Biochemist: The target is the bacterial nitrous oxide reductase accessory protein NosL.

Target sequence: MHIPSQLSDTSASIIDSVLRDAKKLHRTAQSKSYSSSLPILRRLLHQEVFRGLSLPALRSQSHLIQRKHILQLLALEANYTSWAQYRQAIINQPDQIHGFEQTSFAQLGYPNHWFSSLTEAQAFAKQHGGQVFAYANQGVVVPS

Starting minibinder: MSKEERRKIREIKRLIRLAKRQRRELEKLVLPPRLKRKIRKQLNWWIKYLEWLKKRGAEGMSEEMFKGIKRELKRYFRKVKRIARRYKRFLRRR

Here is the predicted structure of the unmutated complex.
């Protein structure tokens, strides 16, 4: 065990997101639903987290898939050799990943949901949240 | 329910299926974790909106509004895929 370096709030947030993604993918990899599990199993085989197995063979042994295997998958897909290396890179250079995220989110924007009237927009936002704007005879809801 | 209303409901159902397909495709893309989570929330937001329109019968919505919704949903995900390609290049340069 290495002595932990100080984690910035940015690094901790990124690491937490990877861990949450790994938890969800792990659960999905073991799902009874073939449409949900098989794409993840194919990724595991493609990245050679499990070697020498066919897709049906890995499916039949999906109980052997652990969280560490999912973290290894995510690290390999991000062009690192291990989760330890990936985690360390996040700690050392969080601003580069954060900058990419901020730039990308700005370019992506957010959906504007148009309604035939302001009243309809207000009804939707009351139930589902978001900010309402009046525009001409219509309303727009944007996500918070 | 009129013939036009039934057609609009069928179109909204198709858009919901499209958004759900995009949500599934999102999980295959290589993206920064926080960005992927944010996109997932926005696609879920799209689905909530479309489901709400379906329940309201799409009454009062013009054909141009439906075309706009379809165009915007497709454009949104094209941007997502472009960002994912950019991120893969960014990772290779590190």
């Amino acid at each position: 065990m290495h002595i932990p370096s100080q984690l910035s709030d940015t690094s901790a947030s990124i690491i937490d997101s990877v861990l949450r993604d790994a938890k969800k993918l792990h659960r999905t990899a073991q799902s009874k639903s073939y449409s949900s599990s098989l794409p993840i199993l194919r990724r595991l085989l493609h990245q050679e987290v499990f070697r020498g197995l066919s897709l049906p063979a890995l499916r039949s042994q999906s109980h052997l898939i652990q969280r560490k295997h999912i973290l290894q998958l995510l690290a390999l897909e991000a062009n690192y050799t291990s989760w330890a290396q990936y985690r360390q890179a996040i700690i050392n250079q969080p601003d580069q990943i954060h900058g990419f995220e901020q730039t990308s989110f700005a370019q992506l924007g957010y959906p504007n949901h148009w309604f035939s009237s302001l009243t309809e927009a207000q009804a939707f936002a009351k139930q589902h949240g978001g900010q309402v704007f009046a525009y001409a005879n219509q309303g727009v809801v944007v996500p918070s | 329910m009129s013939k036009e209303e039934r057609r609009k409901i069928r179109e909204i159902k198709r858009l919901i299926r499209l958004a759900k397909r995009q949500r599934r495709e999102l999980e295959k893309l290589v993206l920064p974790p926080r960005l992927k989570r944010k996109i997932r929330k926005q696609l879920n937001w799209w689905i909530k909106y479309l489901e709400w329109l379906k329940k309201r019968g799409a009454e009062g919505m013009s054909e141009e509004m439906f075309k706009g919704i379809k165009r915007e949903l497709k454009r949104y995900f094209r941007k997502v895929k472009r960002i994912a390609r950019r991120y893969k290049r960014f990772l290779r340069r590190r």

Structural biologist: All structures and effects on binding here are a model's predictions, plausible but unmeasured.

Biochemist: What happens with I to P at position 83 and Y to L at position 87 of the binder?

Structural biologist: That design is far inferior by the score. In the parent, both helix 3 residues rest on target F100, and I83 also meets target S104 and L108. Afterward, no reliable pose emerges. Proline probably distorts the helix, though losing the aromatic ring may contribute.

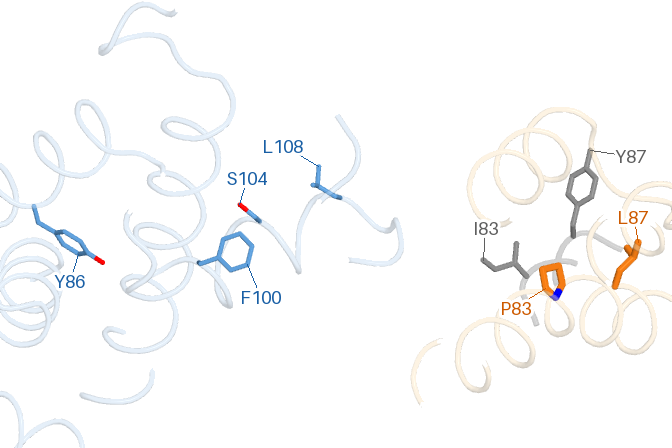
I to P at position 83 and Y to L at position 87, with old side chains gray, new ones orange, and target Y86, F100, S104 and L108 blue. Each close-up shows one of several predicted models, with close polar atoms joined by dashes; the discussion ignores those that don't recur across predictions.

Biochemist: And P to L at position 32 with P to A at position 33?

Structural biologist: Binding is much less likely, by the model, which cannot place this binder confidently. The parent's loop residue P32 touches target F100 and E101, while P33 opens helix 2 against target S17 and V18. Their rigidity may hold this turn in shape.

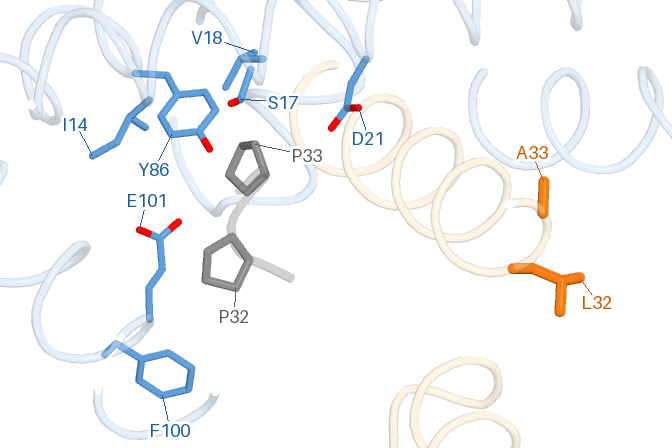
P to L at position 32 and P to A at position 33, with target S17, V18, F100 and E101.

Biochemist: What about K to R at position 38, K to Y at position 48 and R to E at position 56?

Structural biologist: The score is essentially unchanged, so the parent stays. Along helix 2, position 38 still meets target F105, and 48 still only grazes the target. Position 56 loses its salt bridge to target E120, which appears dispensable in this combination.

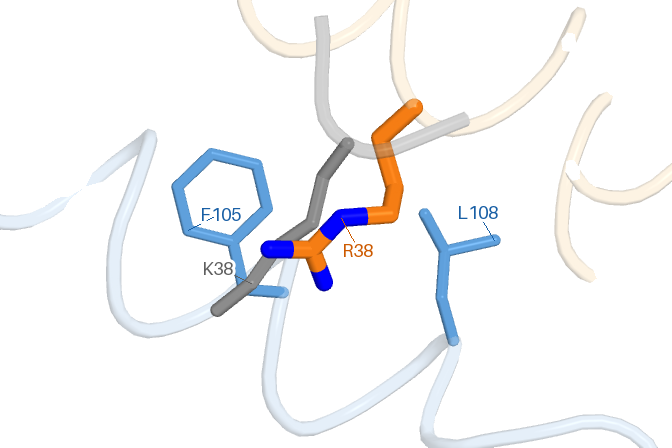
K to R at position 38, with target F105 and L108.

Biochemist: R to Q at position 34 and R to E at position 86?

Structural biologist: This design is predicted to bind more weakly. Neutral Q34 keeps a hydrogen bond to target S13 but loses the one to H98 and the salt bridge to E101. Binder E86 stays on target F100 without bonding to Q107. Arginine's reach and charge may matter at either site.

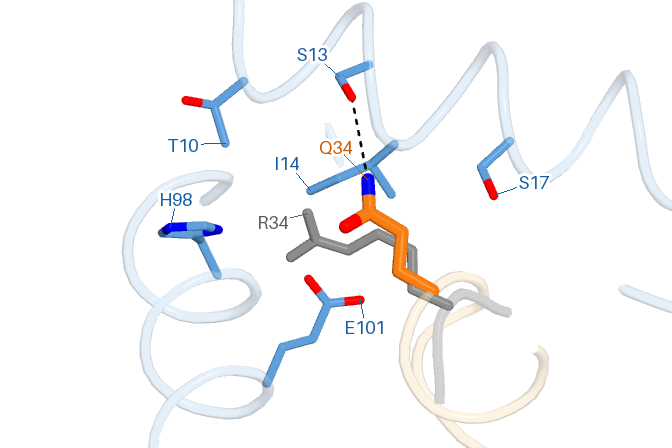
R to Q at position 34, with target S13, H98 and E101.

Biochemist: How about I to V at position 39, K to Q at position 48 and F to G at position 90?

Structural biologist: It is inferior by the score. The shorter V39 hardly reaches target L108, G90 gives up helix 3 packing against target Q96 and F100, and position 48 remains peripheral. Reduced hydrophobic contact is a likely cause.

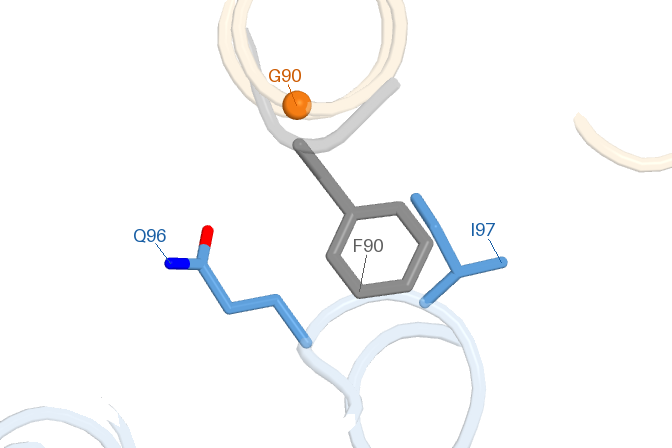
F to G at position 90, with target Q96 and I97.

Biochemist: Take I to K at position 39, M to A at position 61 and V to E at position 80.

Structural biologist: By the model, it is far less likely to bind, and its placement is uncertain. The parent's I39 and V80 both touch target L108, while loop residue M61 only brushes target W114. Charges probably suit that greasy leucine poorly.

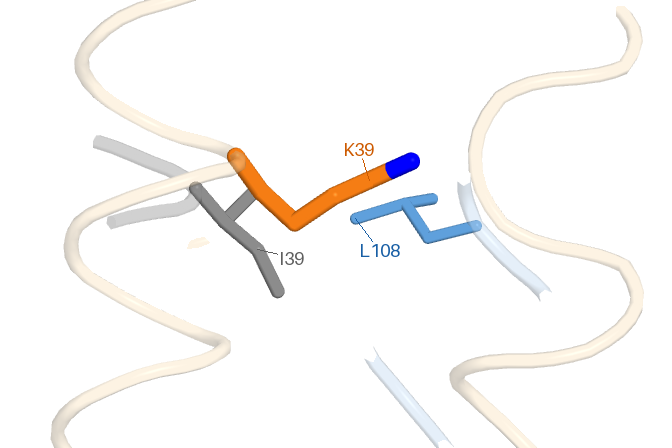
I to K at position 39, with target L108.

Biochemist: What of R to A at position 40, V to I at position 80 and R to P at position 86?

Structural biologist: Predicted binding is much weaker, with no dependable pose. The replacements remove the arginines that formed a salt bridge with target D21 and a hydrogen bond with target Q107. Proline may also disrupt helix 3, and the effect of I80 cannot be separated.

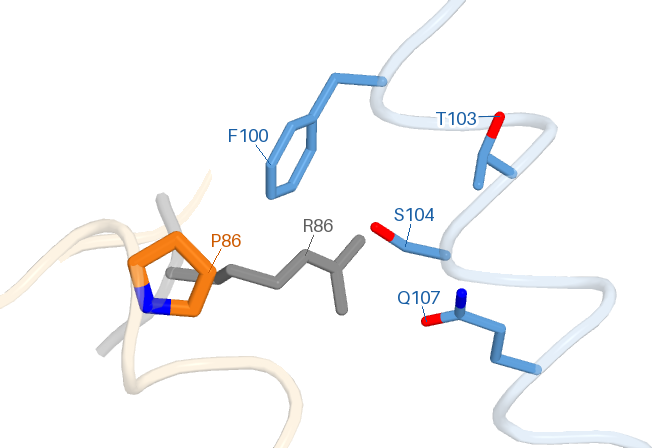
R to P at position 86, with target F100 and Q107.

Biochemist: Y to W at position 49 and L to T at position 91?

Structural biologist: The pair is far inferior by the score, and the complex is left unresolved. In helix 2, the parent's Y49 nestles among target H113, W114, F115 and F124, hydrogen bonding to the W114 backbone. Tryptophan may be too bulky there, although threonine also replaces a leucine that touched target A78.

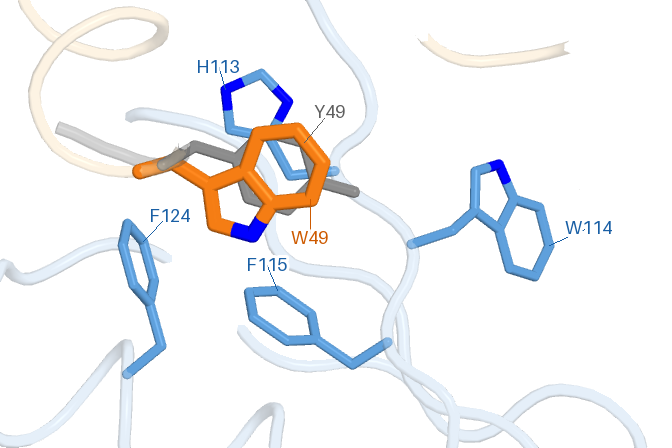
Y to W at position 49, with target H113, W114, F115 and F124.

Biochemist: And E to K at position 27 with W to A at position 45?

Structural biologist: It is about level with the parent, which is retained. K27 in helix 1 loses a backbone hydrogen bond with target R43. Binder W45 bonded to target H113 and covered a broad patch including F124, V141 and P143, whereas alanine scarcely reaches H113. New packing elsewhere, including binder L53 on target F115, may compensate, but the contacts don't readily explain this tolerance.

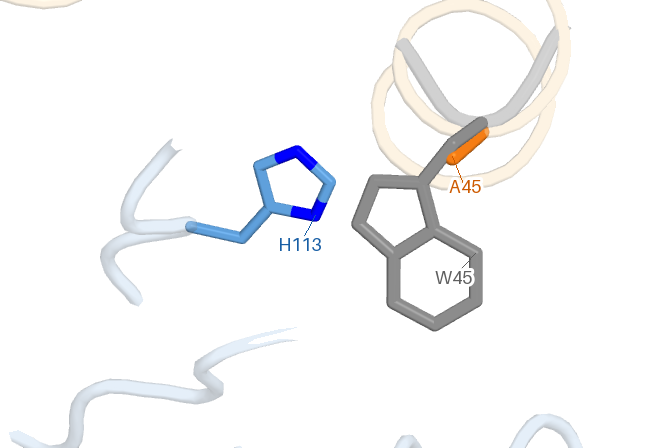
W to A at position 45, with target H113.

Biochemist: What follows from Y to I at position 49 and K to M at position 79?

Structural biologist: Weaker binding is predicted. I49 keeps target F115 and F124 but loses H113 and W114, including the backbone hydrogen bond, which its side chain cannot make. Nearby, binder W45 also loses its bond to target H113. M79 still touches target L108, so I suspect position 49.

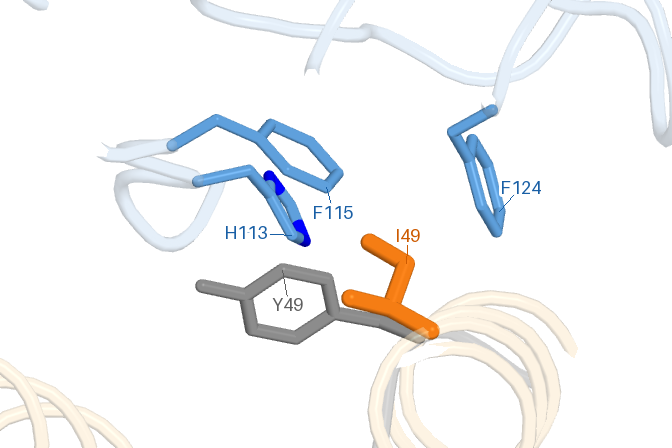
Y to I at position 49, with target H113, F115 and F124.

Biochemist: Consider P to D at position 32, Y to T at position 49 and Y to M at position 87.

Structural biologist: That design is much less likely to bind, by the model, and has no trustworthy pose. Threonine is probably too short to reach the target's W114 backbone, and the other replacements both alter residues that lay on target F100.

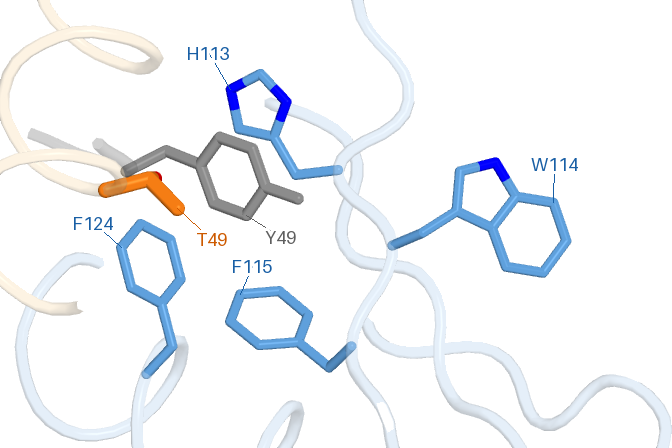
Y to T at position 49, with target H113, W114, F115 and F124.

Biochemist: R to Y at position 56 and I to H at position 83?

Structural biologist: By the score, it is far inferior, with no convincing placement. Tyrosine cannot reproduce the salt bridge to target E120, but losing that was tolerated earlier. The likelier problem is polar histidine between target F100 and L108.

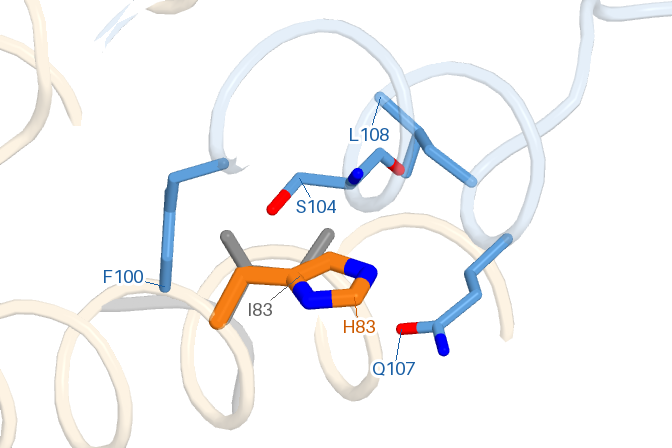
I to H at position 83, with target F100, S104 and L108.

Biochemist: How about W to F at position 45 and R to K at position 92?

Structural biologist: This design is predicted to bind more tightly and becomes the parent. F45 loses the hydrogen bond to target H113 but still lies against H113, F124, G129, V141 and P143. In the binder's tail, K92 skims target N79, where arginine had no lasting contact. The smaller ring may fit more easily, though neither replacement is isolated.

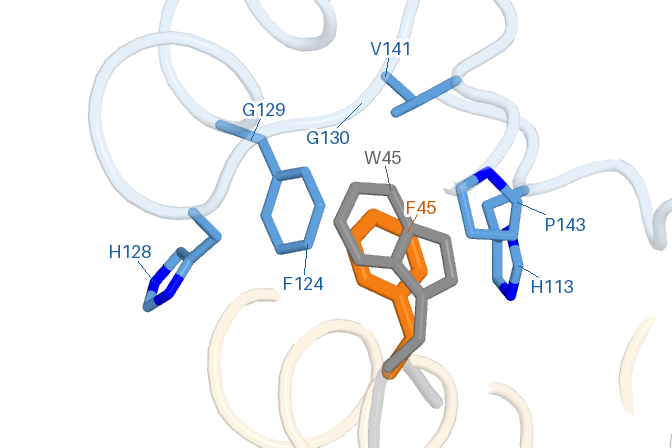
W to F at position 45, with target H113, F124, V141 and P143.

Biochemist: What about E to W at position 27 and Y to H at position 49?

Structural biologist: It is superior by the score, and both replacements carry forward. W27 leans on target R43, which glutamate only grazed in the parent. H49 preserves tyrosine's packing and its bond to the target's W114 backbone, adding a hydrogen bond to target H113. A compact ring with two nitrogens seems well suited, but W27 may share the credit.

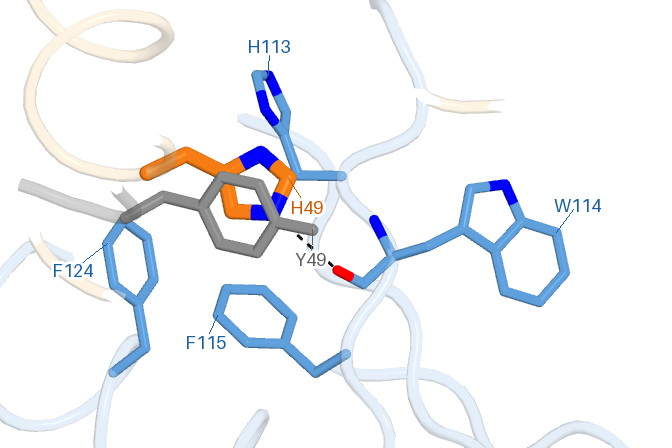
Y to H at position 49, with target H113, W114, F115 and F124.

Biochemist: W to Q at position 52, M to R at position 65 and Y to F at position 87?

Structural biologist: Binding is predicted to be much weaker. Q52 in helix 2 gives up tryptophan's packing on target F115, A123 and F124 and its bond to E120. R65 in helix 3 loses methionine's hold on target W114, F115 and S116. The pose shifts, and although F87 gains target I97, uncovering the aromatic patch probably outweighs that.

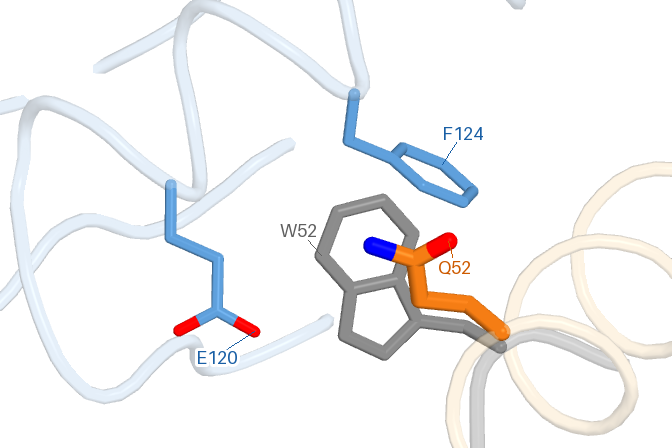
W to Q at position 52, with target E120 and F124.

Biochemist: And R to S at position 37, W to I at position 46 and Y to V at position 87?

Structural biologist: The model makes binding far less likely. S37 loses arginine's hydrogen bonds to target S17 and salt bridge to D21. I46 still meets target P111 and H113, adding Y110, and V87 keeps target F100. However, the binder shifts, pulling its P32 off target F100 and its L35 off target S104. The smaller side chains may seat it less well.

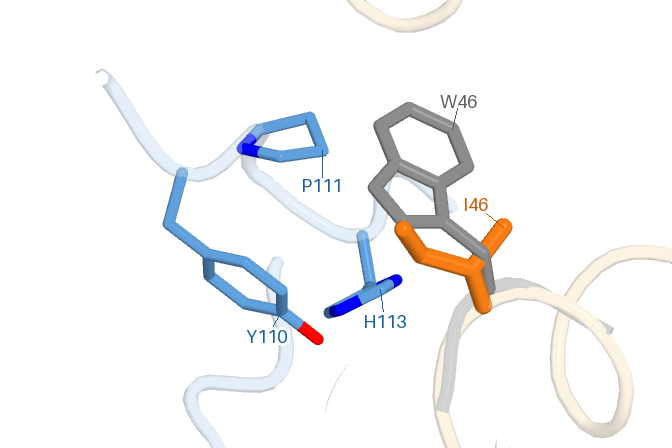
W to I at position 46, with target Y110, P111 and H113.

Biochemist: What happens with Q to M at position 42 and I to K at position 83?

Structural biologist: The result is far inferior by the score. M42 trades a bond to the target's G109 backbone for packing on Y110, P111 and P143. K83 bonds to target Q107 but leaves F100 and L108, while binder R86 loses its own Q107 bond and binder F90 comes off F100. Position 83 again seems to need a nonpolar residue.

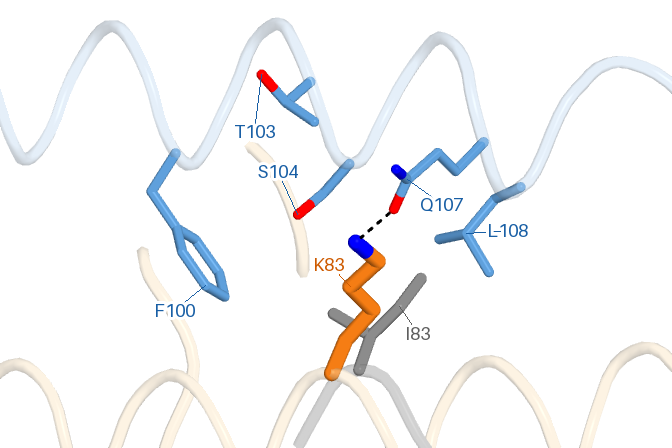
I to K at position 83, with target F100, S104, Q107 and L108.

Biochemist: Take W to M at position 52, I to W at position 83 and L to I at position 91.

Structural biologist: Much weaker binding is predicted, without a credible pose. Tryptophan may overfill isoleucine's place beside target F100, S104 and L108, while M52 removes a broad ring from target F115 and F124. The parent's L91 makes only marginal contact, so it is a less obvious suspect.

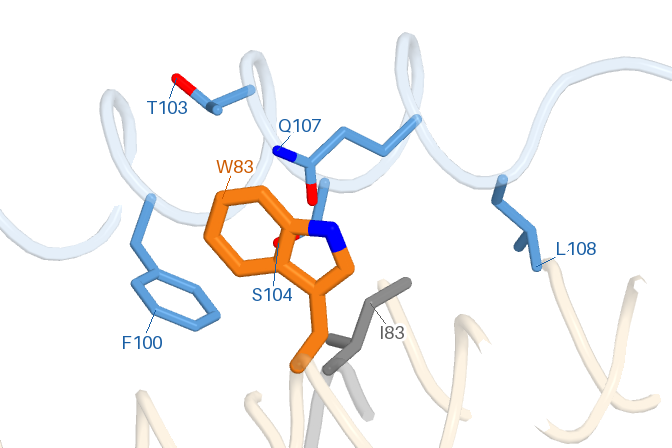
I to W at position 83, with target F100, S104 and L108.

Biochemist: What of K to D at position 28, K to F at position 38 and Y to F at position 87?

Structural biologist: This design is more likely to bind, by the model, and becomes the parent. F38 extends lysine's contact with target F105 to L108 and Y110. F87 keeps target F100 and adds I14 and I97. Position 28, previously out of contact, skirts target S17, R20 and K24, and binder W27 moves from target R43 to R20. Wider hydrophobic coverage probably helps, but F87 also appears in a far inferior design, so the credit belongs to the combination.

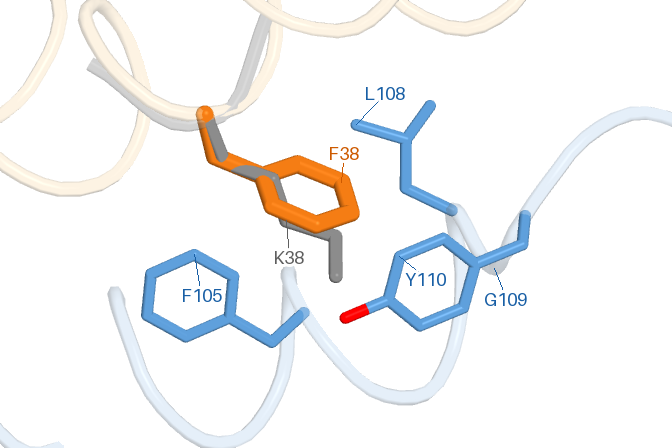
K to F at position 38, with target F105, L108 and Y110.

Biochemist: Which design is best overall?

Structural biologist: That one, far superior to the start by the score. It carries W27, D28, F38, F45, H49, F87 and K92.

Its sequence: MSKEERRKIREIKRLIRLAKRQRRELWDLVLPPRLKRFIRKQLNFWIKHLEWLKKRGAEGMSEEMFKGIKRELKRYFRKVKRIARRFKRFLKRR

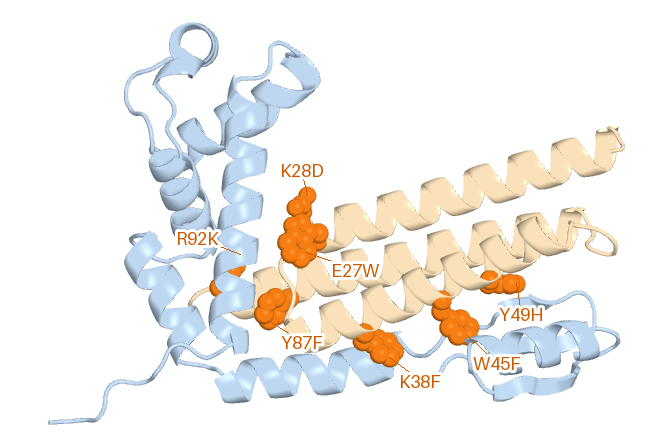
The final complex, with the target pale blue, the binder pale orange and side chains that differ from the start as orange spheres.

Biochemist: So what does this target want from a binder?

Structural biologist: The predictions favor covering two largely hydrophobic patches. Around target F100, F105 and L108, they favor aliphatic isoleucines at binder positions 39 and 83 and phenylalanines at 38, 87 and 90. Around target H113, W114, F115 and F124, they favor a modestly sized, hydrogen-bonding ring at 49, tryptophans at 46 and 52, and methionine at 65. Phenylalanine suits 45, though that position seems tolerant. Binder R34 and R86 add polar links to target E101 and Q107.

Designs fare poorly with prolines inside helix 3, loss of the prolines at 32 and 33, charges at 39 and 80, or polar or oversized residues at 83. Since the replacements come in groups, each of these preferences remains an inference.